Target: SCP2 domain-containing protein, from Myxococcota: MWVMTTAREIMNDAQAKIQQKPDEARLVGAIYKFVLEGDDGGTWIVDLTDSPSVEERDGESPCTIKMSTSDFVSMMTGSESPQVLFFAGKLHIDGDVMLALRLQSLRQLLSS
Starting binder, a nanobody, numbered sequentially along the chain: EVQLVESGGGLVQAGGSLRLSCVASGITLSGRFLAWYRQPPGNERDWVATIWNGRTKYADSVKGRFTVSRDNAKNTLYLQMNSLEPEDTATYYCWDLEENIWGQGTLVTVSS

Predicted starting complex, target first:
């Protein structure tokens, strides 16, 4: 079984990938706040602007994404699309509509 | 060049109705993830409605009063707004996820 398939493991891997590819992270050019509910949940700030980082903390963000940890894992591993989760009420977006585009770019960046 | 042009806004009395149009050029709207947003005076943009692959979803504040639809032959996205309230006063924008583009907006003013 995949030990690396928890939300925290995905976020830790995301930090490493963003540090390896800072120019690609800056192309996304957004700050996301993820509020993940359930086992291994928490709040993360994914900053893809001038100094890319993934940190477990609360903060200001133009884009807040609320979803379960299991749905987050499914989305980030490619088992489920953000659009399907959004229409099913499993992914809640608070903020600018550009969030939906940047979510797809974020997922592509993190799965490379 | 890809463009979205909103129209149909105006001054309307509370309880009234308006239909907004968003005409696209340079892209075909069929099958796309499209949304309506609104920006009340002095406030940030708020999500209103989304349509994708025949599925629709609405913000709670407009559910049951607003209907999003698409006419593929006219390459036009619509927002039918019924039972308008003064709180619906805003500039309304259509948005396309794939191109990440907005129109210039159309102003709706609802008077009491």
């Amino acid at each position: 079984m995949w030990v690396m398939t928890t939300a925290r493991e995905i976020m830790n891997d995301a930090q490493a990938k963003i540090q390896q590819k800072p120019d690609e992270a800056r192309l996304v050019g957004a700050i996301y706040k993820f509020v993940l509910e359930g086992d291994d949940g928490g709040t993360w700030i994914v900053d893809l602007t001038d100094s890319p980082s993934v940190e477990e903390r609360d903060g200001e963000s133009p884009c807040t994404i609320k979803m379960s940890t299991s749905d987050f894992v499914s989305m980030m591993t490619g088992s489920e699309s953000p659009q399907v989760l959004f229409f099913a009420g499993k992914l809640h977006i608070d903020g600018d509509v550009m969030l939906a585009l940047r979510l797809q770019s974020l997922r592509q960046l993190l799965s490379s | 060049e890809v463009q979205l042009v909103e129209s149909g806004g105006g001054l309307v009395q509370a309880g009234g109705s308006l239909r907004l149009s968003c005409v696209a050029s340079g892209i075909t709207l069929s099958g796309r993830f499209l949304a309506w947003y609104r920006q009340p005076p002095g406030n940030e943009r708020d999500w209103v409605a989304t349509i994708w692959n025949g599925r629709t979803k609405y913000a709670d504040s407009v559910k049951g009063r607003f209907t999003v639809s698409r006419d593929n032959a006219k390459n036009t996205l619509y927002l039918q707004m019924n039972s308008l309230e003064p709180e619906d006063t805003a500039t309304y924008y259509c948005w396309d996820l794939e191109e990440n583009i907005w129109g210039q907006g159309t102003l709706v003013t609802v008077s009491s």

Every structure and every binding outcome described here was computed by a model, and none of it should be taken as a laboratory measurement.

The first round made two mutations together: W to L at position 52, in CDR2, and L to W at position 97, in CDR3. For this variant, the interface with the target was predicted to bind worse. In the starting design, the binder's W52 lay against target Q83, V84 and F87, while L97 rested on target L101. The model could not place either new side chain reliably, so the contacts don't say which swap did the harm. One plausible reason is that leucine offered less surface than tryptophan to the target's F87. The starting design remained the running best.

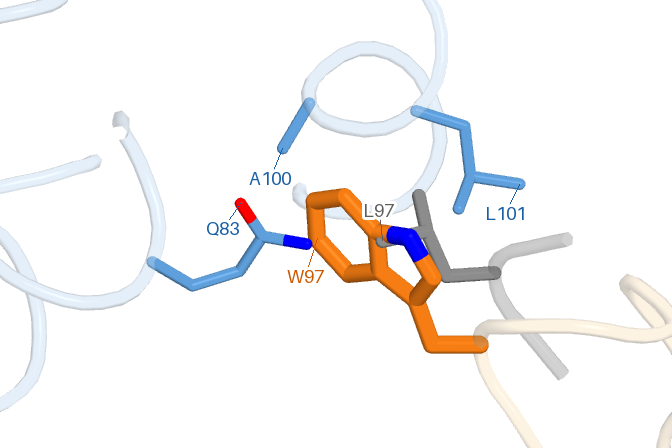
L to W at binder position 97, near target Q83, A100 and L101, with the old side chain in gray, the new one in orange and the target in blue. The close-ups each come from a single predicted structure, whose polar contacts are dashed; the text counts only contacts that most of the models share.

The next round paired R to G at position 55, in CDR2, with L to G at position 97. Once both were introduced, the interaction between this binder and the target was predicted to weaken. R55 had been in contact with target F87, and L97 with target L101. Glycine has no side chain with which to replace either contact, which probably contributed, though the model settled on no dependable arrangement. The two effects cannot be separated, and the starting design stayed in place.

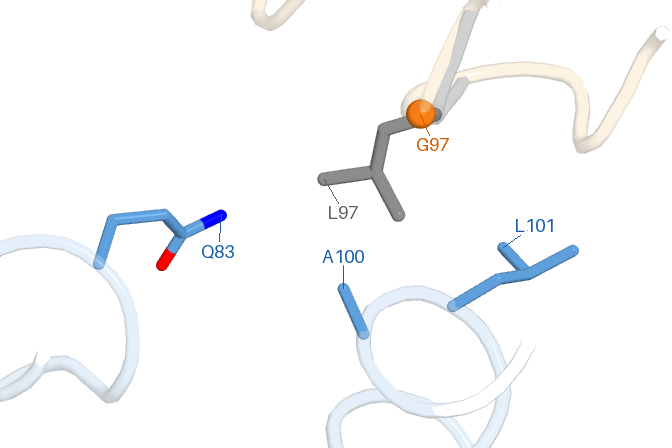
L to G at binder position 97, laid onto the earlier design's pose, near target Q83, A100 and L101.

Three mutations came next: W to I at position 52, W to L at position 95 and E to Y at position 98, the last two in CDR3. The short version: likely worse binding. W52 was again the residue with the most to lose, since it covered target Q83, V84 and F87. W95 made only passing contact with target M98 and L101, and E98 had no lasting contact at all. Isoleucine is smaller than tryptophan and has no aromatic ring, a likely handicap beside F87, but the new positions were uncertain and the three changes were not tested apart. The running best was unchanged.

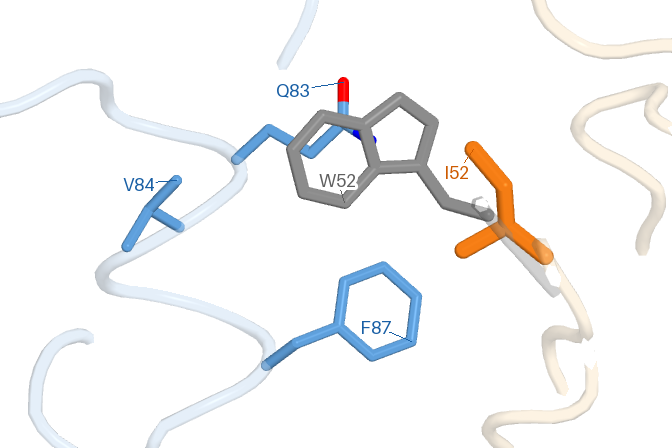
W to I at binder position 52, near target Q83, V84 and F87.

Then came R to S at position 55 together with E to D at position 99, in CDR3. Regarding the target, this variant was predicted to be about as good a binder as the running best. R55 had touched target F87, whereas E99 had no stable partner on the target. Aspartate keeps the negative charge of glutamate, so that half of the change was mild. The model gave no trustworthy placement for S55, so whether it kept any contact with F87 is unknown. Neither mutation was carried forward.

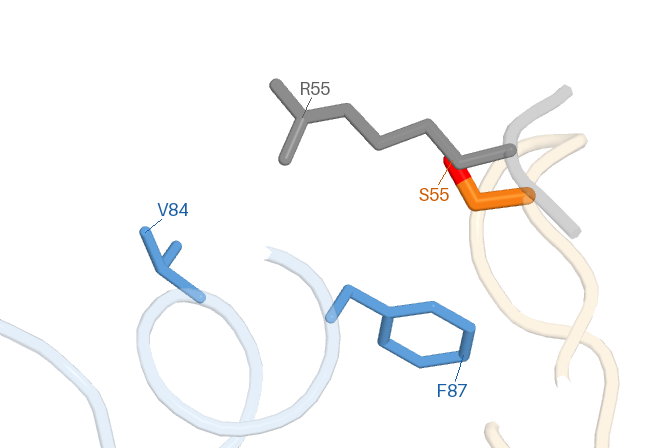
R to S at binder position 55, near target V84 and F87.

A single mutation followed: N to Y at position 100, in CDR3. After it, the binder likely bound about as before. N100 had made only glancing contact with target M98 and R102, so there was little to lose. Tyrosine is larger and aromatic, and might have covered more of the target, but its position was not predicted with confidence. The starting design was kept.

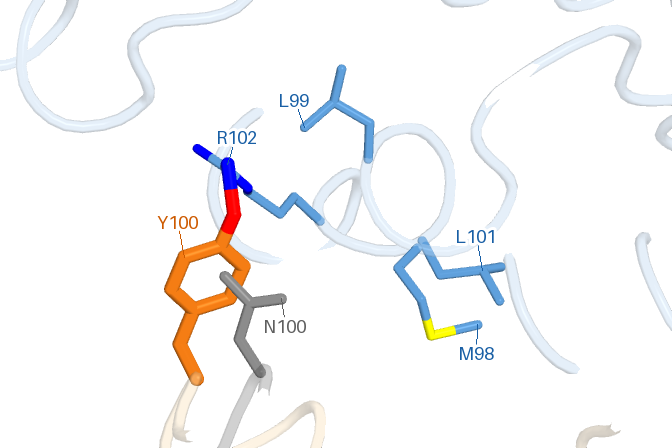
N to Y at binder position 100, near target M98, L99, L101 and R102.

Another single mutation was A to L at position 35, at the end of CDR1. For this variant, the interface was predicted to bind far better. A35 had no lasting contact with the target, while L35 reached target M98. Elsewhere, the binder's R45 formed a salt bridge with target D96 and also met M98, and W95 gained contact with target R102. A larger greasy side chain facing a methionine is a sensible match and may explain part of the gain. L35 was carried forward in a new running best.

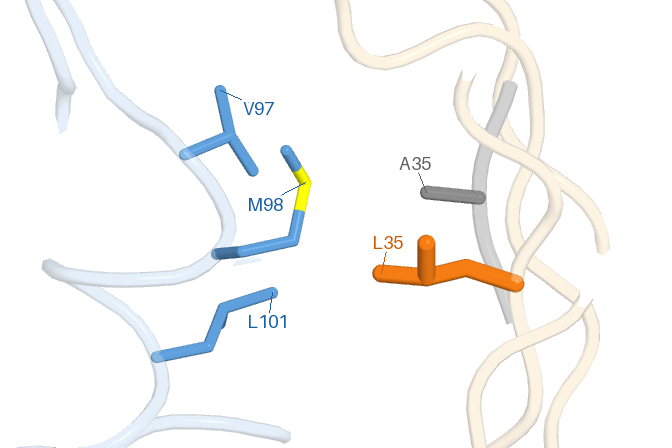
A to L at binder position 35, near target V97, M98 and L101.

On that background, three mutations were combined: L to Y at position 35, T to S at position 56, in CDR2, and L to Y at position 97. Once they were introduced, the interaction was predicted to weaken greatly. L35 had been in contact with target M98, and L97 by now touched both Q83 and L101 on the target. T56 only brushed F87. The polar hydroxyl on each tyrosine may have suited these greasy surroundings poorly, but no reliable pose emerged to test that, and the blame cannot be divided. The running best kept L35 and L97.

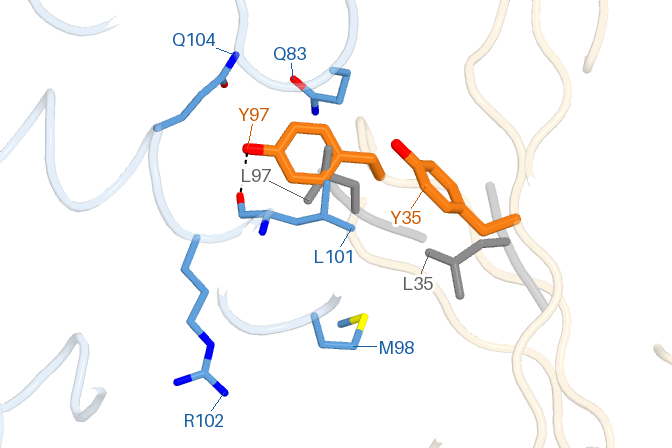
L to Y at binder positions 35 and 97, near target Q83, M98, L101, R102 and Q104.

The following round joined W to M at position 52 with L to F at position 97. The short version: likely much worse binding. W52 still spanned target Q83, V84 and F87, and L97 still sat against Q83 and L101. Methionine is greasy but lacks tryptophan's broad aromatic surface, a possible reason for the loss. Phenylalanine at 97 was changed at the same time, and neither residue could be placed with confidence. Both mutations were dropped.

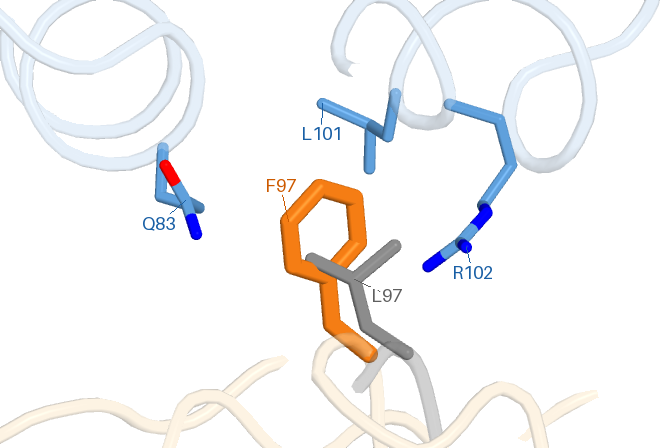
L to F at binder position 97, near target Q83, L101 and R102.

Next, L to A at position 35 restored the original residue, alongside T to V at position 50, in CDR2, and L to V at position 97. Regarding the target, this variant was predicted to be a better binder than the running best. The exchange of contacts was mixed. A35 gave up M98, R45 lost its salt bridge with target D96, W47 left F86, and K57 lost its hydrogen bond to the backbone of F86. In return, V50 touched L101 as well as F87. V97 kept L101, added R102 and formed a hydrogen bond to R102 through its own backbone. W95 also reached L101, and E98 now hydrogen-bonded to Q83 and, through its backbone, to R102. Valine is less polar than threonine, which probably suited F87 and L101, but the gain belongs to the set. All three mutations were carried forward.

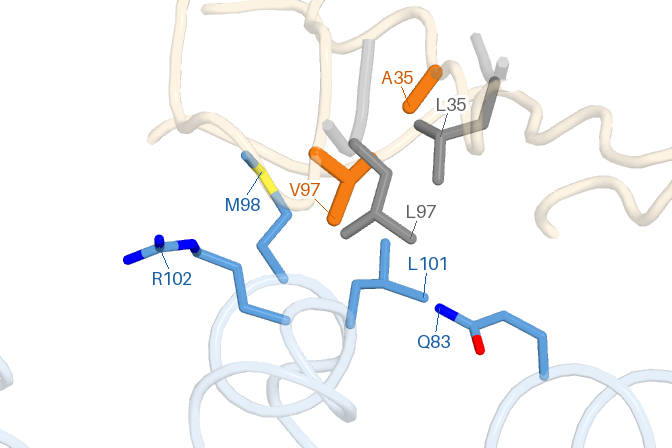
L to V at binder position 97 and L to A at position 35, near target Q83, M98, L101 and R102.

Three more mutations were then tried together: F to L at position 33, in CDR1, V to A at position 97 and E to D at position 98. After them, the binder likely bound far more loosely. F33 had met target Q83, F86, F87 and L101, and L33 kept only F87 and L101. A97 merely grazed L101 and R102, losing the backbone hydrogen bond. E98 had been the busiest residue, with hydrogen bonds to Q83 and S105 and to the backbones of L103, Q104 and S105, yet D98 held no steady contact. The smaller side chains at 33 and 97 probably left the greasy patch less well covered. The running best stood.

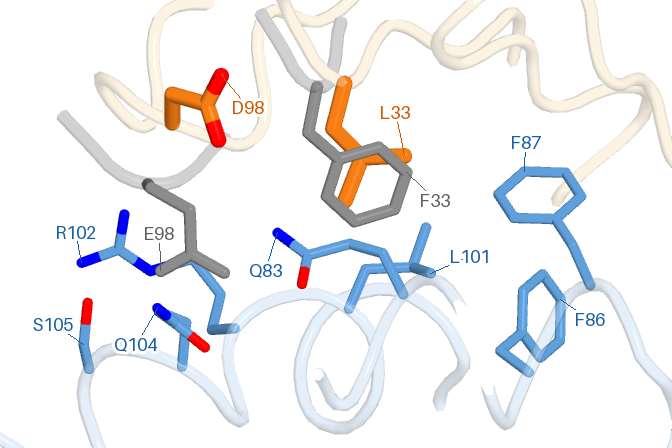
E to D at binder position 98 and F to L at position 33, near target Q83, F86, F87, L101, R102, Q104 and S105.

Position 55 was then changed alone, from R to L. For this variant, the interface was predicted to bind about the same. R55 had rested on target F87, and so did L55. Since a greasy residue did as well as a charged one, the positive charge here probably mattered little. The running best kept R55.

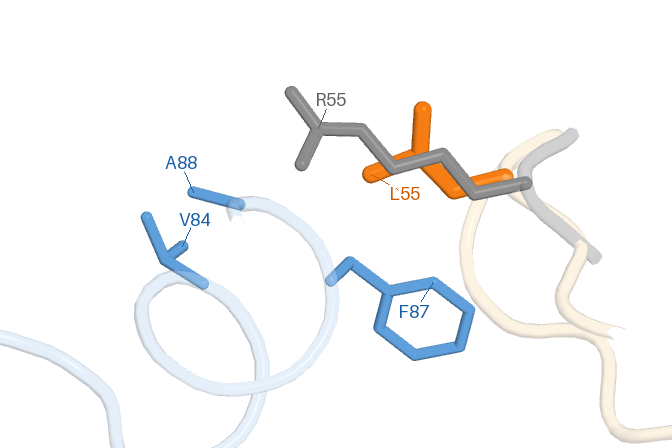
R to L at binder position 55, near target V84, F87 and A88.

R to L at position 55 returned in the next round, now with W to F at position 52 and K to D at position 57, also in CDR2. Once all three were introduced, the interaction was predicted to weaken greatly. W52 had covered target Q83, V84 and F87, and K57 had lain against F86 and F87. The leucine alone had just proved neutral, so suspicion falls on the other two mutations or on the combination. Phenylalanine is aromatic but smaller than tryptophan, while aspartate is short and reverses lysine's charge. The model offered no firm pose to separate them, and nothing was carried forward.

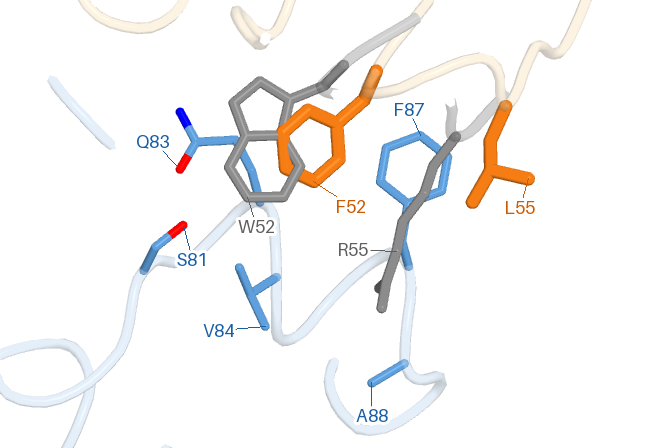
W to F at binder position 52 and R to L at position 55, near target S81, Q83, V84, F87 and A88.

A single mutation then took position 57 from K to V. The short version: likely much worse binding. This was instructive, because V57 still touched target F86 and F87, just as K57 had. What changed was the wider arrangement: the predicted pose shifted, and F33 lost F86, V50 lost L101 and W95 lost R102. Valine is shorter than lysine and carries no charge, which may be why the old arrangement did not hold. K57 stayed.

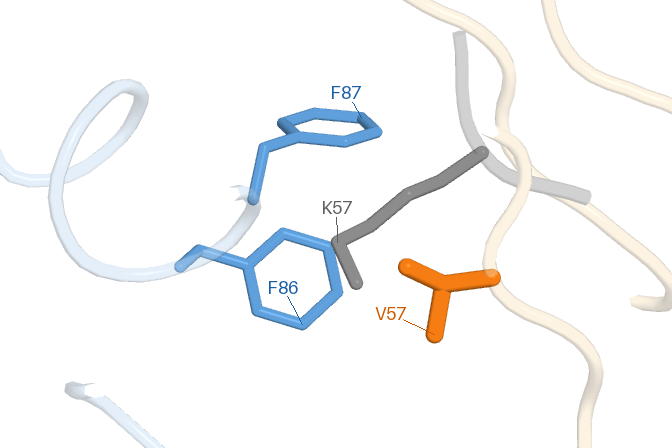
K to V at binder position 57, near target F86 and F87.

The next pair was R to K at position 55 and E to D at position 98. Regarding the target, this variant was predicted to be a better binder than the running best. K55 kept the contact with target F87. D98 held fewer contacts than E98: it kept the hydrogen bond to Q83, the backbone hydrogen bond to R102 and the contact with Q104, but lost its bonds to S105 and to the backbones of L103, Q104 and S105. F33 also lost F86, while the K57 side chain regained its hydrogen bond to the backbone of F86. Both mutations preserved charge, but the contacts do not clearly explain the improvement. K55 and D98 were carried forward together.

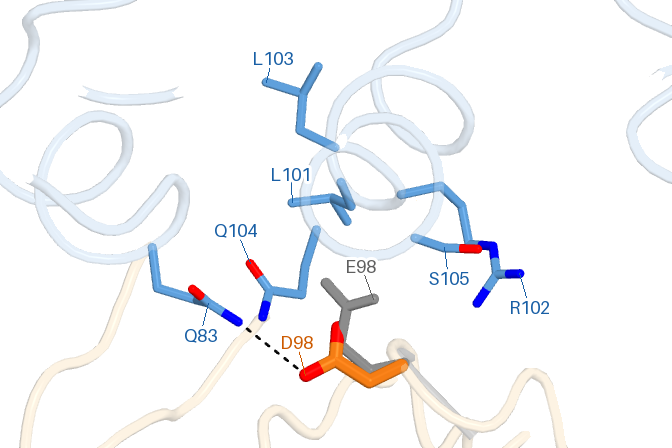
E to D at binder position 98, near target Q83, L101, R102, L103, Q104 and S105.

Two polar replacements followed: V to T at position 50 and V to N at position 97. After them, the binder likely bound much more loosely. V50 had rested on target F86, F87 and L101, but T50 only grazed the two phenylalanines. V97 had met L101 and bonded to R102 through its backbone, whereas N97 made only fleeting contacts. D98, though unchanged, lost its hydrogen bonds to Q83 and R102, and R45 lost M98. F33 did regain F86. Polar side chains were probably a poor match for this greasy surface, though the pair was not split. Both valines were kept.

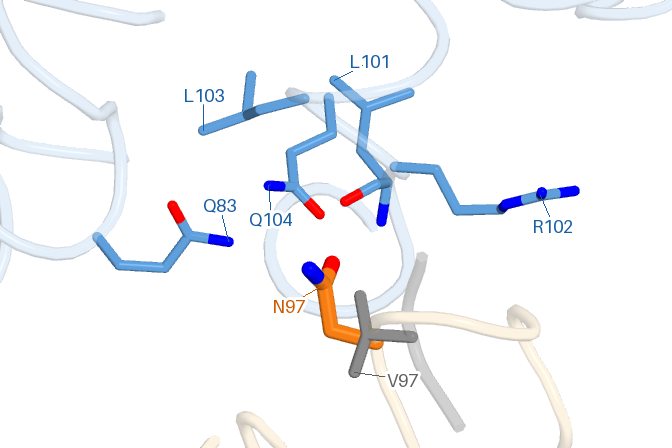
V to N at binder position 97, near target Q83, L101, R102, L103 and Q104.

Another trio combined F to Y at position 33, T to Q at position 56 and D to M at position 98. For this variant, the interface was predicted to bind far worse. F33 had touched target Q83, F87 and L101. D98 had hydrogen-bonded to Q83 and, through its backbone, to R102, while T56 barely met F87. Methionine has neither aspartate's charge nor its capacity for hydrogen bonding, a likely cost beside Q83. With no dependable pose, the share of each mutation stayed unknown, and the running best did not change.

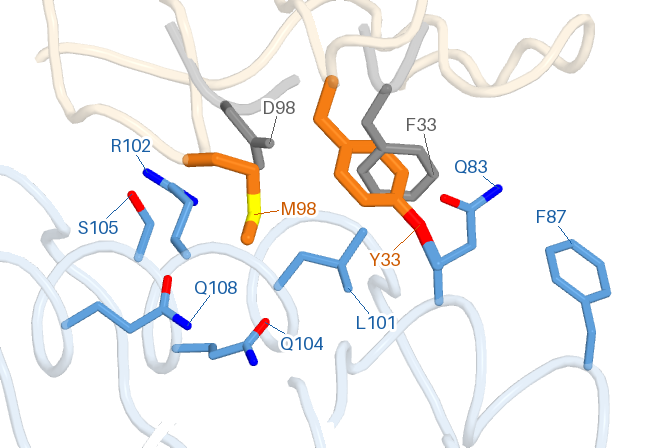
F to Y at binder position 33 and D to M at position 98, near target Q83, F87, L101, R102, Q104, S105 and Q108.

The round after that combined F to L at position 33, K to V at position 57 and N to Q at position 100. Once they were introduced, the interaction was predicted to weaken greatly. F33 had sat on target Q83, F87 and L101, K57 had bonded to the backbone of F86, and N100 had by now gained contact with R102. Valine cannot make lysine's side-chain hydrogen bond, and the same swap had already done badly alone, so it probably contributed. What the other two added could not be read from an uncertain pose. All three original residues stayed.

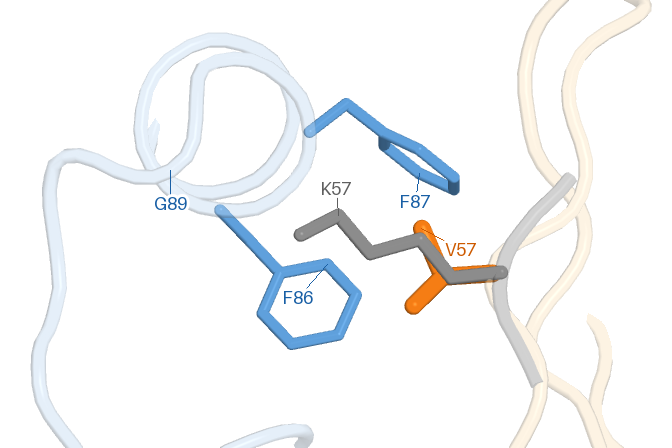
K to V at binder position 57, laid onto the earlier design's pose, near target F86, F87 and G89.

Position 52 came up again, changed from W to E, with V to I at position 97 and N to L at position 100. The short version: likely much worse binding. W52 had kept its contacts with target Q83, V84 and F87 throughout. Glutamate put a negative charge where a large aromatic had been, probably a poor partner for F87. V97 and N100 had met L101 and R102, but their replacements could not be judged separately or placed reliably. The running best was retained.

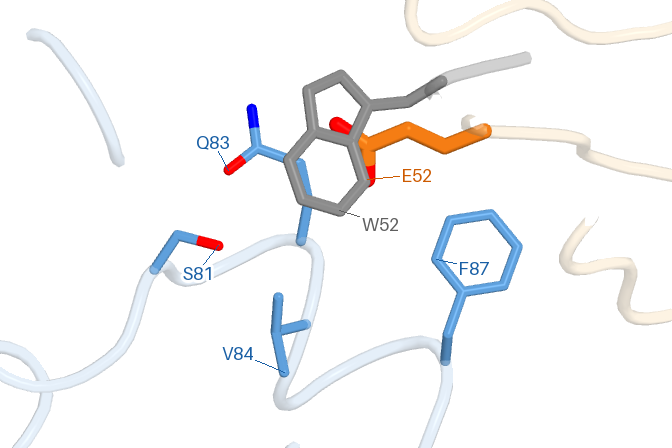
W to E at binder position 52, near target S81, Q83, V84 and F87.

In the last round, W to L at position 52 was joined by V to A at position 97 and N to G at position 100. Regarding the target, this variant was predicted to be a much worse binder than the running best. The contacts at stake were those of W52 with Q83, V84 and F87, of V97 with L101 and R102, and of N100 with R102. Every replacement was smaller, so the binder probably covered less of the target, although no confident pose showed how. None of the three was kept.

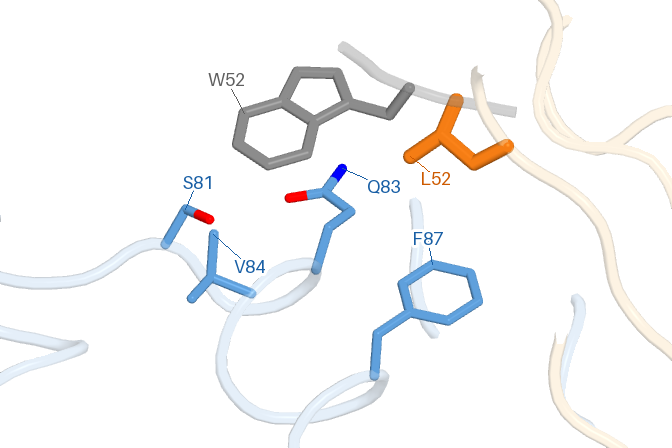
W to L at binder position 52, near target S81, Q83, V84 and F87.

The overall best was therefore the design carrying V50, K55, V97 and D98, with A35 as in the starting sequence. It was predicted to bind far better than the starting design.

Final design: EVQLVESGGGLVQAGGSLRLSCVASGITLSGRFLAWYRQPPGNERDWVAVIWNGKTKYADSVKGRFTVSRDNAKNTLYLQMNSLEPEDTATYYCWDVDENIWGQGTLVTVSS

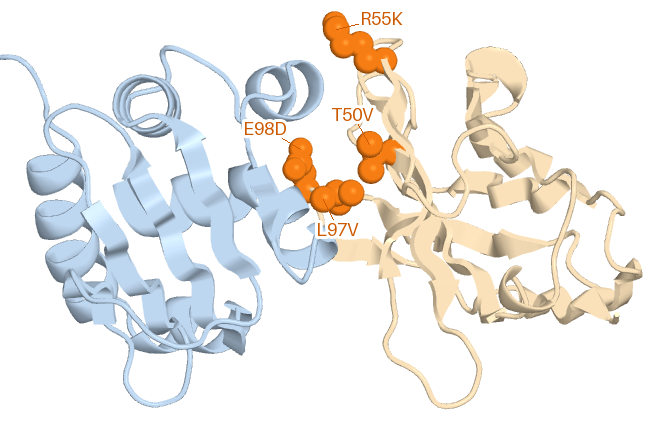
The whole final complex, with the target in pale blue, the binder in pale orange and the side chains that differ from the start as orange spheres.

Taken together, the predictions favor a binder that covers a greasy helical patch on the target, centered on F86, F87, M98 and L101, and adds a few polar contacts at its edge, to Q83 and R102.

W52 looks like a main anchor. Leucine, isoleucine, methionine, phenylalanine and glutamate all fared worse there, though always in company, so a large aromatic is the safest choice. F33 also favors an aromatic without added polarity, with the same caution. K57 has the clearest support: valine alone was predicted to be much worse, even while touching the same phenylalanines.

Positions 50 and 97 favor compact, greasy side chains. Valine at both belonged to an improved set, and the polar pair of threonine and asparagine did badly. At 97, glycine, alanine and large aromatics appeared only in losing combinations, as did isoleucine, so none has been judged alone. At 98, a short acid that can reach Q83 seems suitable, but aspartate succeeded only alongside K55 and failed when F33 and V97 were changed too.

Position 55 is forgiving: leucine alone was neutral, and lysine was part of an improvement. Position 100 tolerated tyrosine in the starting design, but its later replacements were never tested singly. Leucine at 35 helped greatly by itself early on, yet a later set improved further without it, so it is an option worth revisiting and not a requirement.

The main things to avoid are shrinking or charging position 52, removing the lysine at 57, and placing polar side chains against the greasy patch.